The target is a restriction endonuclease type IV Mrr domain-containing protein from Methylococcales.

Target sequence: MRPSAVRLFRECGIDVHEVYQNINVKRDGEGLELDLLVVNEKDAVAIECKNNLSIDDVNEHLARLDKIKRLMPRYKDNRILGAVAGMIIPDNVATYAIRKGLYVIGQNGDHLELRNESVFVPNVW

Starting minibinder sequence: DSSSKSSFEKVIIATVYVLLEIKKYEKSGGKGSRKKARILKKALKDAIDSGNFSALFFLYFFLKNQ

Backbone model:
Amino acid sequence: MRPSAVRLFRECGIDVHEVYQNINVKRDGEGLELDLLVVNEKDAVAIECKNNLSIDDVNEHLARLDKIKRLMPRYKDNRILGAVAGMIIPDNVATYAIRKGLYVIGQNGDHLELRNESVFVPNVW
Amino acid sequence: DSSSKSSFEKVIIATVYVLLEIKKYEKSGGKGSRKKARILKKALKDAIDSGNFSALFFLYFFLKNQ
């Protein structure tokens, strides 16, 4: 995380410390490719984005989440949260992702919204 | 819901929206769509790398209202 970017975020009153896209990390023979990571003081949210989200995409993302702290130990003290996002998310895929403790970001008309209900409790990796 | 989103959530939603639009244009296959994808990718990268959330939200609202 760059100090100047952190200072700018906090000065604007936006609770975001880091944003990274297209992360590609290799460590000890393991690899992790991640579309988006958004970090504040407490949480790091790893997000997989697909135009058409599938069950396989969700399973691949769950596998990524299991590796984050090991491959990126700088986030060991954050809560690692997971999200999947898509323009097209079949109802069974959304239900599956929610059951696995992921946030689901989908299209509703002309906007994106969380599909999780207010009672949802995310899994922490 | 949408009426009480934190700044953290707002940044996530805006970034995800712009990224999904980029991916949509990349798959469309037309020359205009590939050019638009390149422009949006650079704009998103510049906004994120500089921490310029005004630019990020401008991109989000511009795309949302097209």

All structures and binding effects described here are predicted by computation, and none has been measured.

## Candidate 1

The replacements V16I, Y17K and L20W alter the binder's first helix. Val16 rests on target Ile47, Cys49, Ile105 and Leu112, Tyr17 on target Leu112, and Leu20 on a patch that includes target Cys49 and Met87.

The combination is predicted to be very harmful, so the starting design remains the template. No reliable binding arrangement emerges. Larger side chains at 16 and 20 may crowd the interface, though Lys17 could also be responsible.

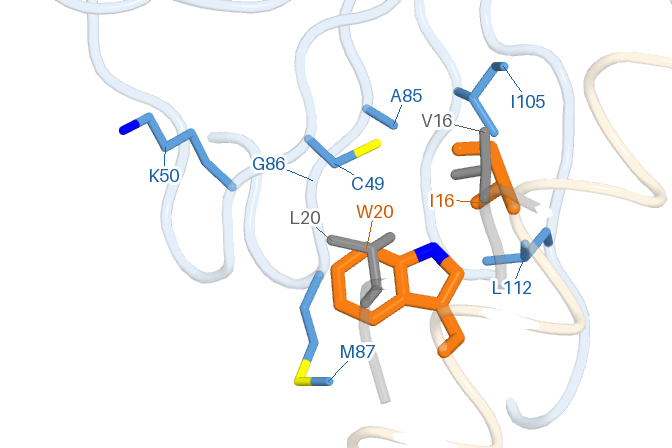
L20W and V16I near target Cys49, Met87, Ile105 and Leu112, with old side chains gray, new ones orange and target residues blue. Dashes in these pictures mark polar contacts in a single prediction; the text goes by what most predictions agree on, which may be fewer bonds.

## Candidate 2

L19K and E21K introduce lysines where Leu19 meets target Cys49 and Glu21 meets target Met87.

This pair is predicted to be helpful and becomes the template. Lys19 hydrogen-bonds to target Gln21, lies along Leu36 and forms a salt bridge with Asp35, while Lys21 keeps the Met87 contact. Lysine probably suits position 19 because its carbon chain can cover a nonpolar surface while its tip reaches polar partners.

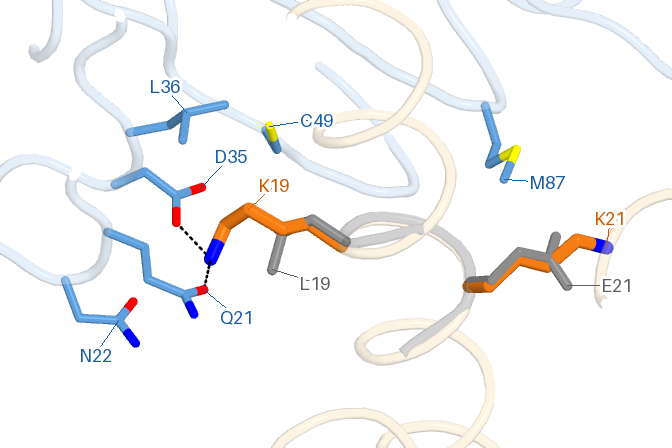
L19K and E21K with target Gln21, Asp35, Leu36 and Met87.

## Candidate 3

Next come S7R, T15Y and K64S. Ser7 touches target Ile14 and hydrogen-bonds to the Asp15 backbone, Thr15 sits against target Leu36, and Lys64 grazes target Asp110 and His111.

Together they are predicted to be strongly harmful, and the binder finds no dependable placement. Arginine and tyrosine may be too large for sites where small residues lie close to the target.

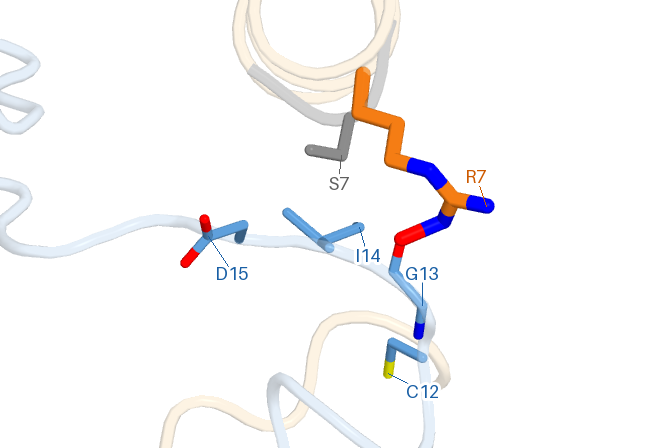
S7R beside target Gly13, Ile14 and Asp15.

## Candidate 4

This candidate combines V11M, Y17N and F53L. Binder Val11 contacts target Val16, Tyr17 contacts target Leu112, and Phe53, in the third helix, covers target Ile14, Val16 and Val19.

The predicted effect is very harmful. Asn17 still reaches Leu112, but Met11 moves to target His17 and Val19, Leu53 meets only His17, and Ser7 loses its hold on Ile14 and Asp15. The aromatic ring at 53 may help seat this end of the interface.

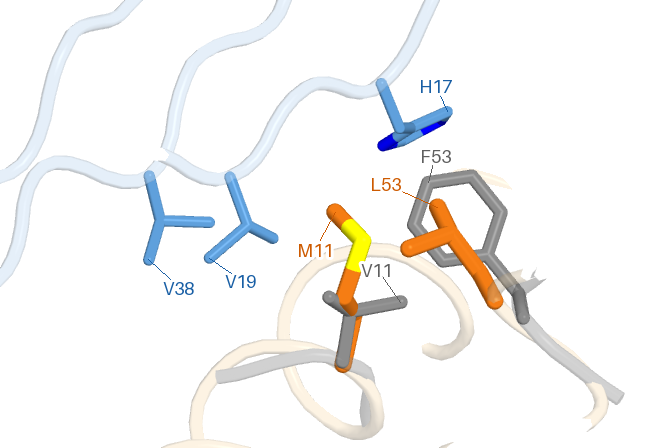
F53L and V11M near target His17, Val19 and Val38, with the old binder laid onto the new pose.

## Candidate 5

E9K reverses a charge that just reaches target Leu114, and L44A shortens a second-helix residue in light contact with target Gln21.

The pair is predicted to be severely harmful, leaving no well-defined complex. Such faint original contacts do not explain so large a loss.

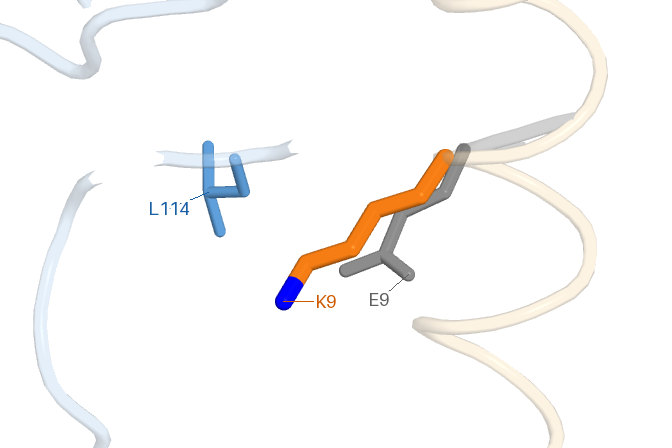
E9K next to target Leu114.

## Candidate 6

The replacements are V16T, K24E and K64I. Binder Val16 faces target Ile47, Cys49, Ile105 and Leu112, Lys24 brushes target Asn51, and Lys64 skims target Asp110 and His111.

They are predicted to be helpful, and all enter the template. Ile64 settles against Asp110 and His111, Thr16 retains Leu112, and Glu24 stays peripheral. Binder Glu9, Ile13 and Tyr17 gain contacts with target Leu114, Glu113 and Met87, respectively, although Lys19 loses its salt bridge. Threonine is about the size of valine, so closer packing around it may account for the gain.

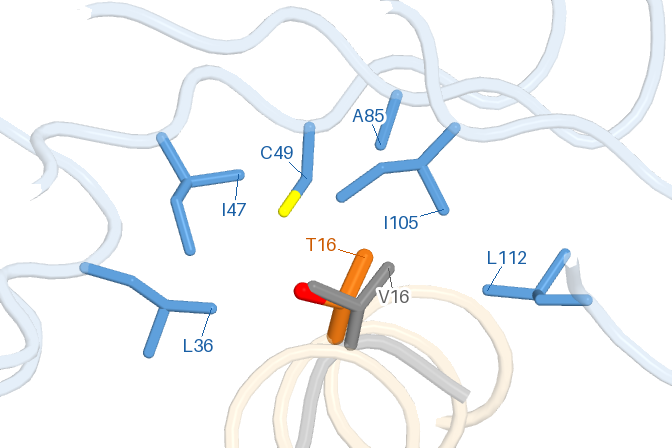
V16T facing target Ile47, Cys49, Ile105 and Leu112.

## Candidate 7

Here D1N, L44F, D46E and G51K arrive together. Of the old residues, only Leu44 steadily touches the target, at Gln21.

This set is predicted to be helpful and forms the new template. Phe44 keeps the Gln21 contact, Asn1 grazes target Leu114, and Glu46 remains uninvolved. Loop residue Lys51 hydrogen-bonds to the backbone of target His17, and binder Lys23 to that of Cys49. These added bonds are a plausible source of the improvement.

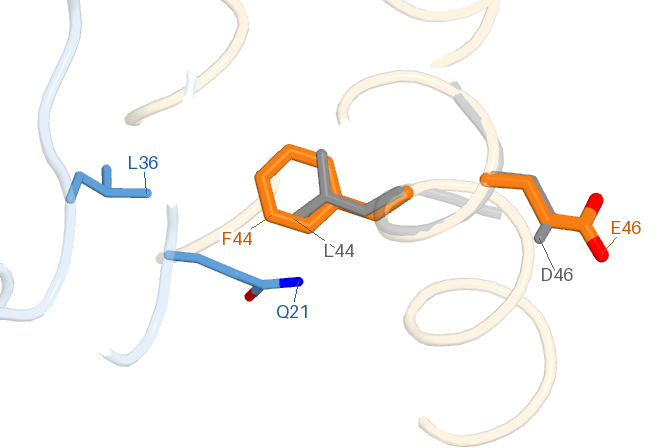
L44F and D46E, with target Gln21 and Leu36.

## Candidate 8

N1H and E24R change residues that lightly touch the target, Asn1 at Leu114 and Glu24 at Asn51 and Met87. F44Q removes the ring resting on target Gln21.

The prediction is that this is harmful. Gln44 only brushes Gln21, His1 has no steady partner, and Thr16 loses a contact the template makes with target Ile105. A broad nonpolar side chain may cover Gln21 better than glutamine does.

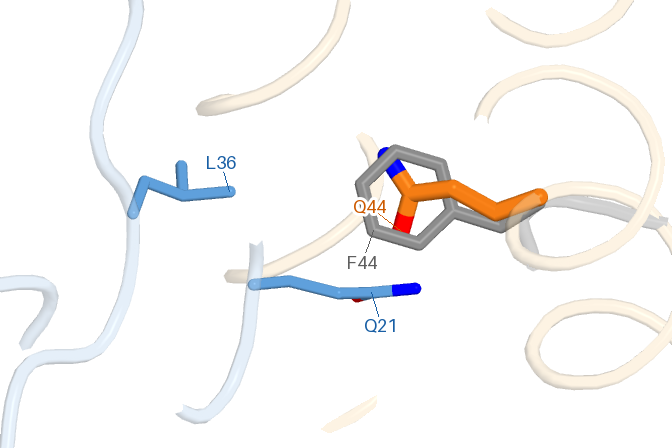
F44Q near target Gln21 and Leu36.

## Candidate 9

V11N, K51V and I64E alter Val11, which lies against target Val16; Lys51, which bonds to the target His17 backbone; and Ile64, which leans on target Asp110 and His111.

The result is predicted to be very harmful. Asn11 touches target Cys12 and Val16, but Val51 cannot make the side-chain hydrogen bond, and Glu64 hardly reaches its partners, perhaps repelled by Asp110. Ser7 also lets go of target Ile14 and Asp15, so the damage is probably spread over several sites.

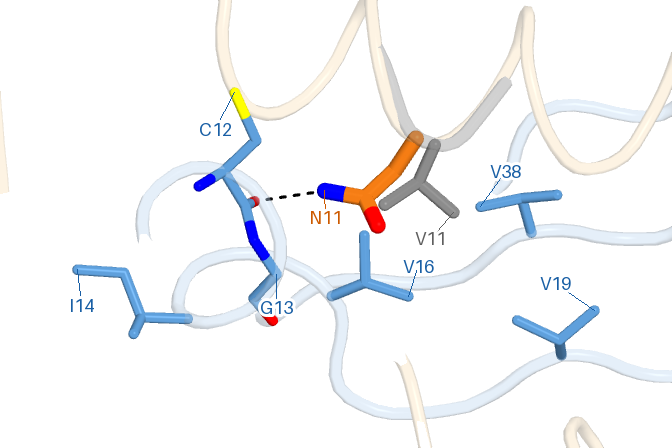
V11N near target Cys12, Ile14, Val16 and Val19.

## Candidate 10

This candidate carries N1A, I13D, E24Q and K45E. Ile13 lies on target Leu112 and Glu113, whereas Asn1, Glu24 and Lys45 make only glancing contacts.

These replacements are predicted to be highly harmful. Asp13 scarcely reaches Leu112, and Glu9 loses target Leu114. New contacts from Gln24 to target Met87 and Tyr17 to target Asp110 do not compensate. Aspartate likely fits poorly beside a leucine and an acidic residue.

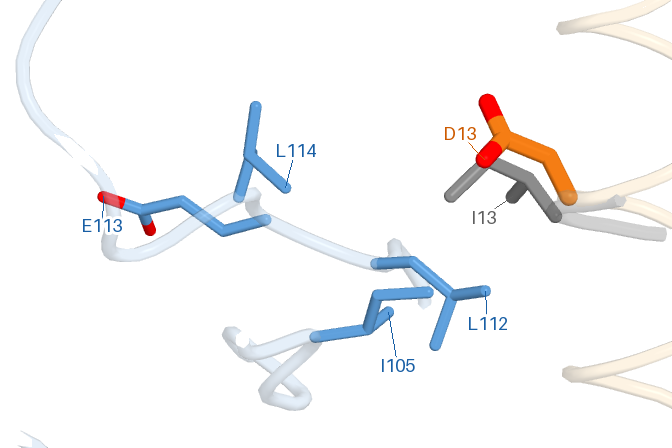
I13D by target Ile105, Leu112, Glu113 and Leu114.

## Candidate 11

S2N changes a residue with no steady target partner, and T15A trims one that contacts target Leu36.

The pair is predicted to be harmless, with about the same binding, and the template is kept. Asn2 stays free, and Ala15 largely withdraws from Leu36. Binder Phe44 now reaches that leucine, which may offset the loss.

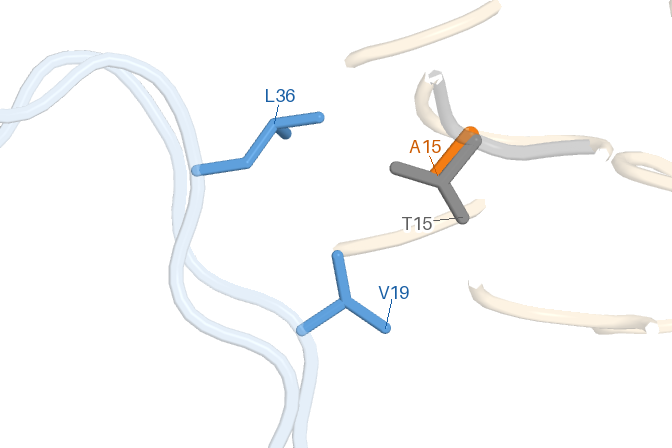
T15A near target Val19 and Leu36.

## Candidate 12

K19E is paired with F53A. Lys19 hydrogen-bonds to target Gln21 and Asn22 and lies along Leu36 and Cys49, while Phe53 covers target Ile14, Val16 and Val19.

A very harmful effect is predicted. Glu19 keeps the Gln21 bond but loses Asn22 and brings negative charge close to target Asp35. Ala53 meets only target Phe9, the binder shifts, and Ser7 loses its backbone hydrogen bonds. Both charge repulsion and the missing ring probably contribute.

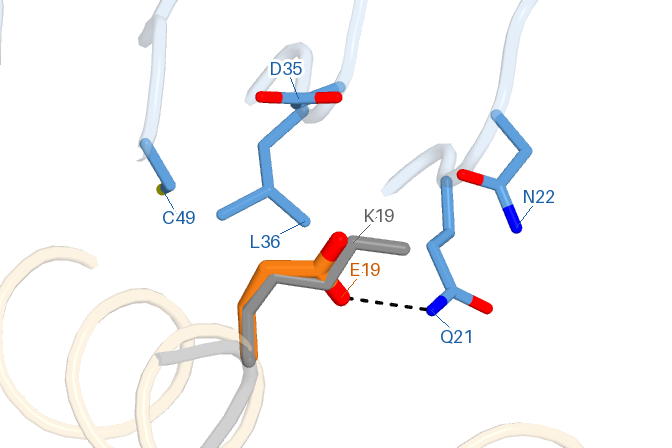
K19E among target Gln21, Asn22, Asp35, Leu36 and Cys49.

## Candidate 13

E9K returns, this time with I13V. In the template, Glu9 contacts target Leu114, and Ile13 contacts target Leu112 and Glu113.

This combination is predicted to be strongly harmful. Lys9 keeps Leu114, Val13 keeps only Leu112, and binder Phe8 loses target Val39. These modest changes hardly explain the drop. E9K is common to this candidate and candidate 5, which casts suspicion on it without isolating it.

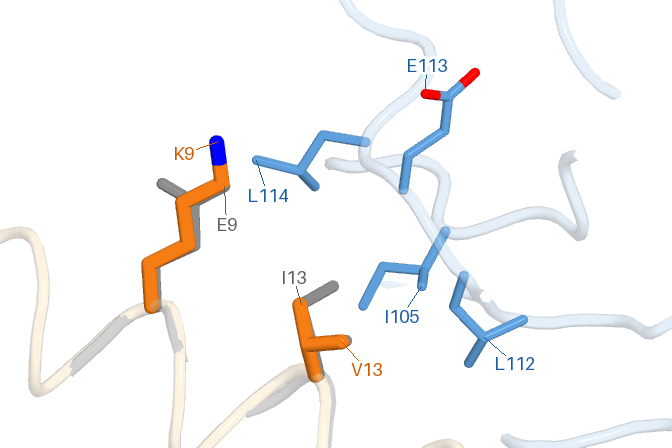
I13V and E9K near target Leu112, Glu113 and Leu114.

## Candidate 14

K27L replaces a lysine lacking steady target contact, and F53T removes the ring from target Ile14, Val16 and Val19.

The two are predicted to be harmful. Leu27 gains target Asn51, but Thr53 merely grazes target His17, and Ser7 again loses its bonds. This recurring pattern suggests that Phe53 helps keep the first helix in position.

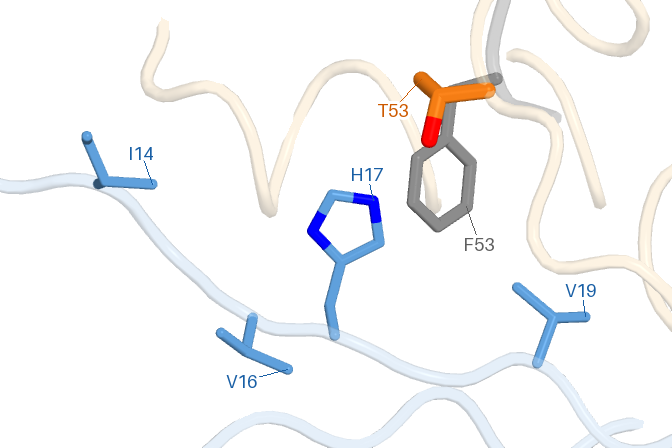
F53T near target Ile14, Val16, His17 and Val19.

## Candidate 15

The replacements T16L, K19L and E24Y all add nonpolar character. Thr16 contacts target Ile105 and Leu112, Lys19 bonds to target Gln21 and Asn22, and Glu24 skims target Asn51 and Met87.

They are predicted to be very harmful, and no trustworthy placement is found. Leu19 cannot supply lysine's hydrogen bonds, and Leu16, like isoleucine earlier, may overfill its site.

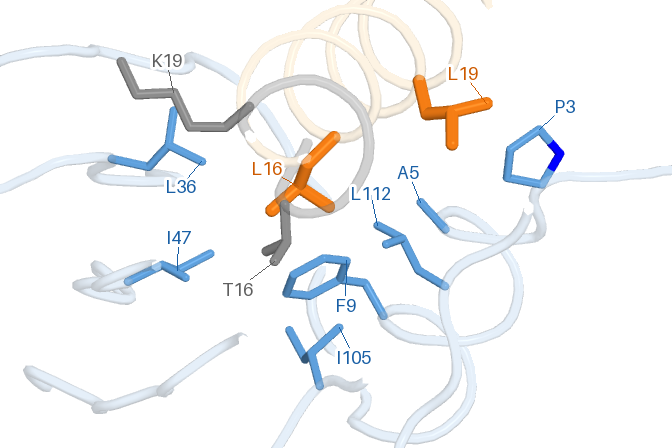
T16L and K19L with target Leu36, Ile47, Ile105 and Leu112.

## Candidate 16

F8Q is combined with K45E. Phe8 spreads across target Val16, Val38, Val39, Asn40, Asp43 and Val45, while Lys45 brushes target Gln21.

The pair is predicted to be severely harmful. Gln8 retains Val16 and hydrogen-bonds to Asn40 but abandons the rest of the patch, and Glu45 stays marginal. The new bond apparently cannot replace broad nonpolar coverage.

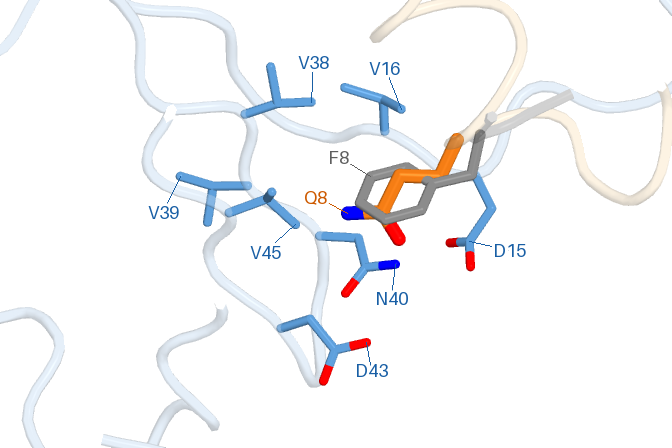
F8Q against target Val16, Val38, Asn40 and Val45.

## Candidate 17

F8I offers the same valine-rich patch an aliphatic side chain. It comes with E24F and K45R, at positions that graze target Asn51 and Met87, and target Gln21, respectively.

This set is predicted to be harmful, though less so than the previous one. Ile8 reaches target Val16, Val38 and Asn40, Phe24 and Arg45 remain peripheral, and Lys51 loses its hydrogen bond. Isoleucine seems to preserve part of the ring's coverage.

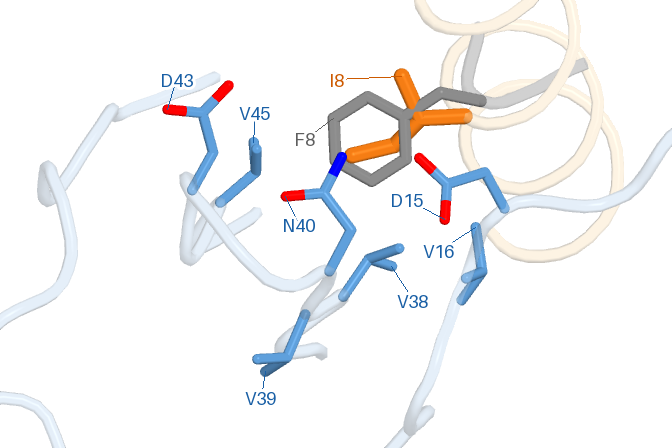
F8I against target Val16, Val38, Asn40 and Val45.

## Candidate 18

This candidate makes N1S, Y17F, F53H and F57M. Tyr17 lies on target Met87 and Leu112, and Phe53 on target Ile14, Val16 and Val19. Asn1 and Phe57 lightly touch target Leu114 and Ile14, respectively.

Collectively they are predicted to be very harmful. Phe17 keeps tyrosine's partners, Ser1 and Met57 have none, and His53 moves to target His17. The binder shifts and Ser7 loses its bonds, suggesting that a smaller, more polar ring cannot stand in for Phe53.

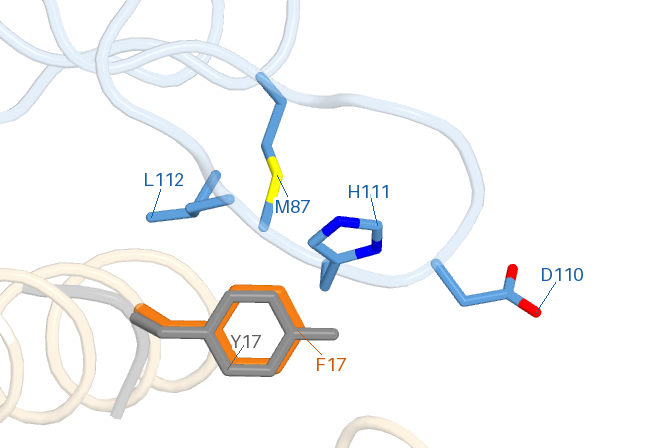
Y17F near target Met87, Asp110, His111 and Leu112.

## The final design

Candidate 7 is the best overall and is predicted to bind far better than the starting design. It carries D1N, V16T, L19K, E21K, K24E, L44F, D46E, G51K and K64I.

Final sequence: NSSSKSSFEKVIIATTYVKLKIKEYEKSGGKGSRKKARILKKAFKEAIDSKNFSALFFLYFFLINQ

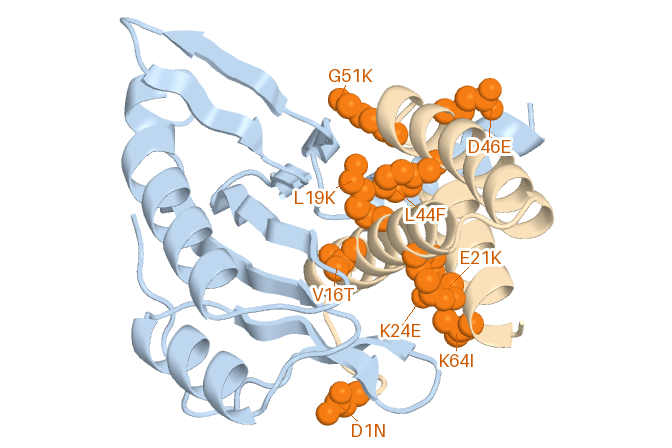
The final complex, with the target pale blue, the binder pale orange and side chains that differ from the start as orange spheres.

## What the target wants

The predictions favor a first helix laid across the target's largely nonpolar strands. Binder Phe8 and Ile12 cover target Val38 and Val45, while Ile13, Thr16, Tyr17 and Leu20 cover the region around target Met87 and Leu112. Position 16 appears to need a compact side chain, whereas position 15 tolerates alanine. Phe53 belongs over target Ile14, Val16 and Val19, as every candidate replacing it also disturbs Ser7.

Around this core, the predictions favor Ser7 and Lys51 bonding to the target backbone, Lys19 reaching target Gln21 and Asn22, and Lys23 pairing with target Asp35. Nonpolar Phe44 and Ile64 add contact at the edges.

They disfavor losing the phenylalanine at 8 or 53, added bulk at 7, 16 or 20, lysine at 9, and acidic residues at 13, 19 or 64, which lie near the target's own acidic side chains. Because every candidate changes several residues, each of these preferences remains an inference.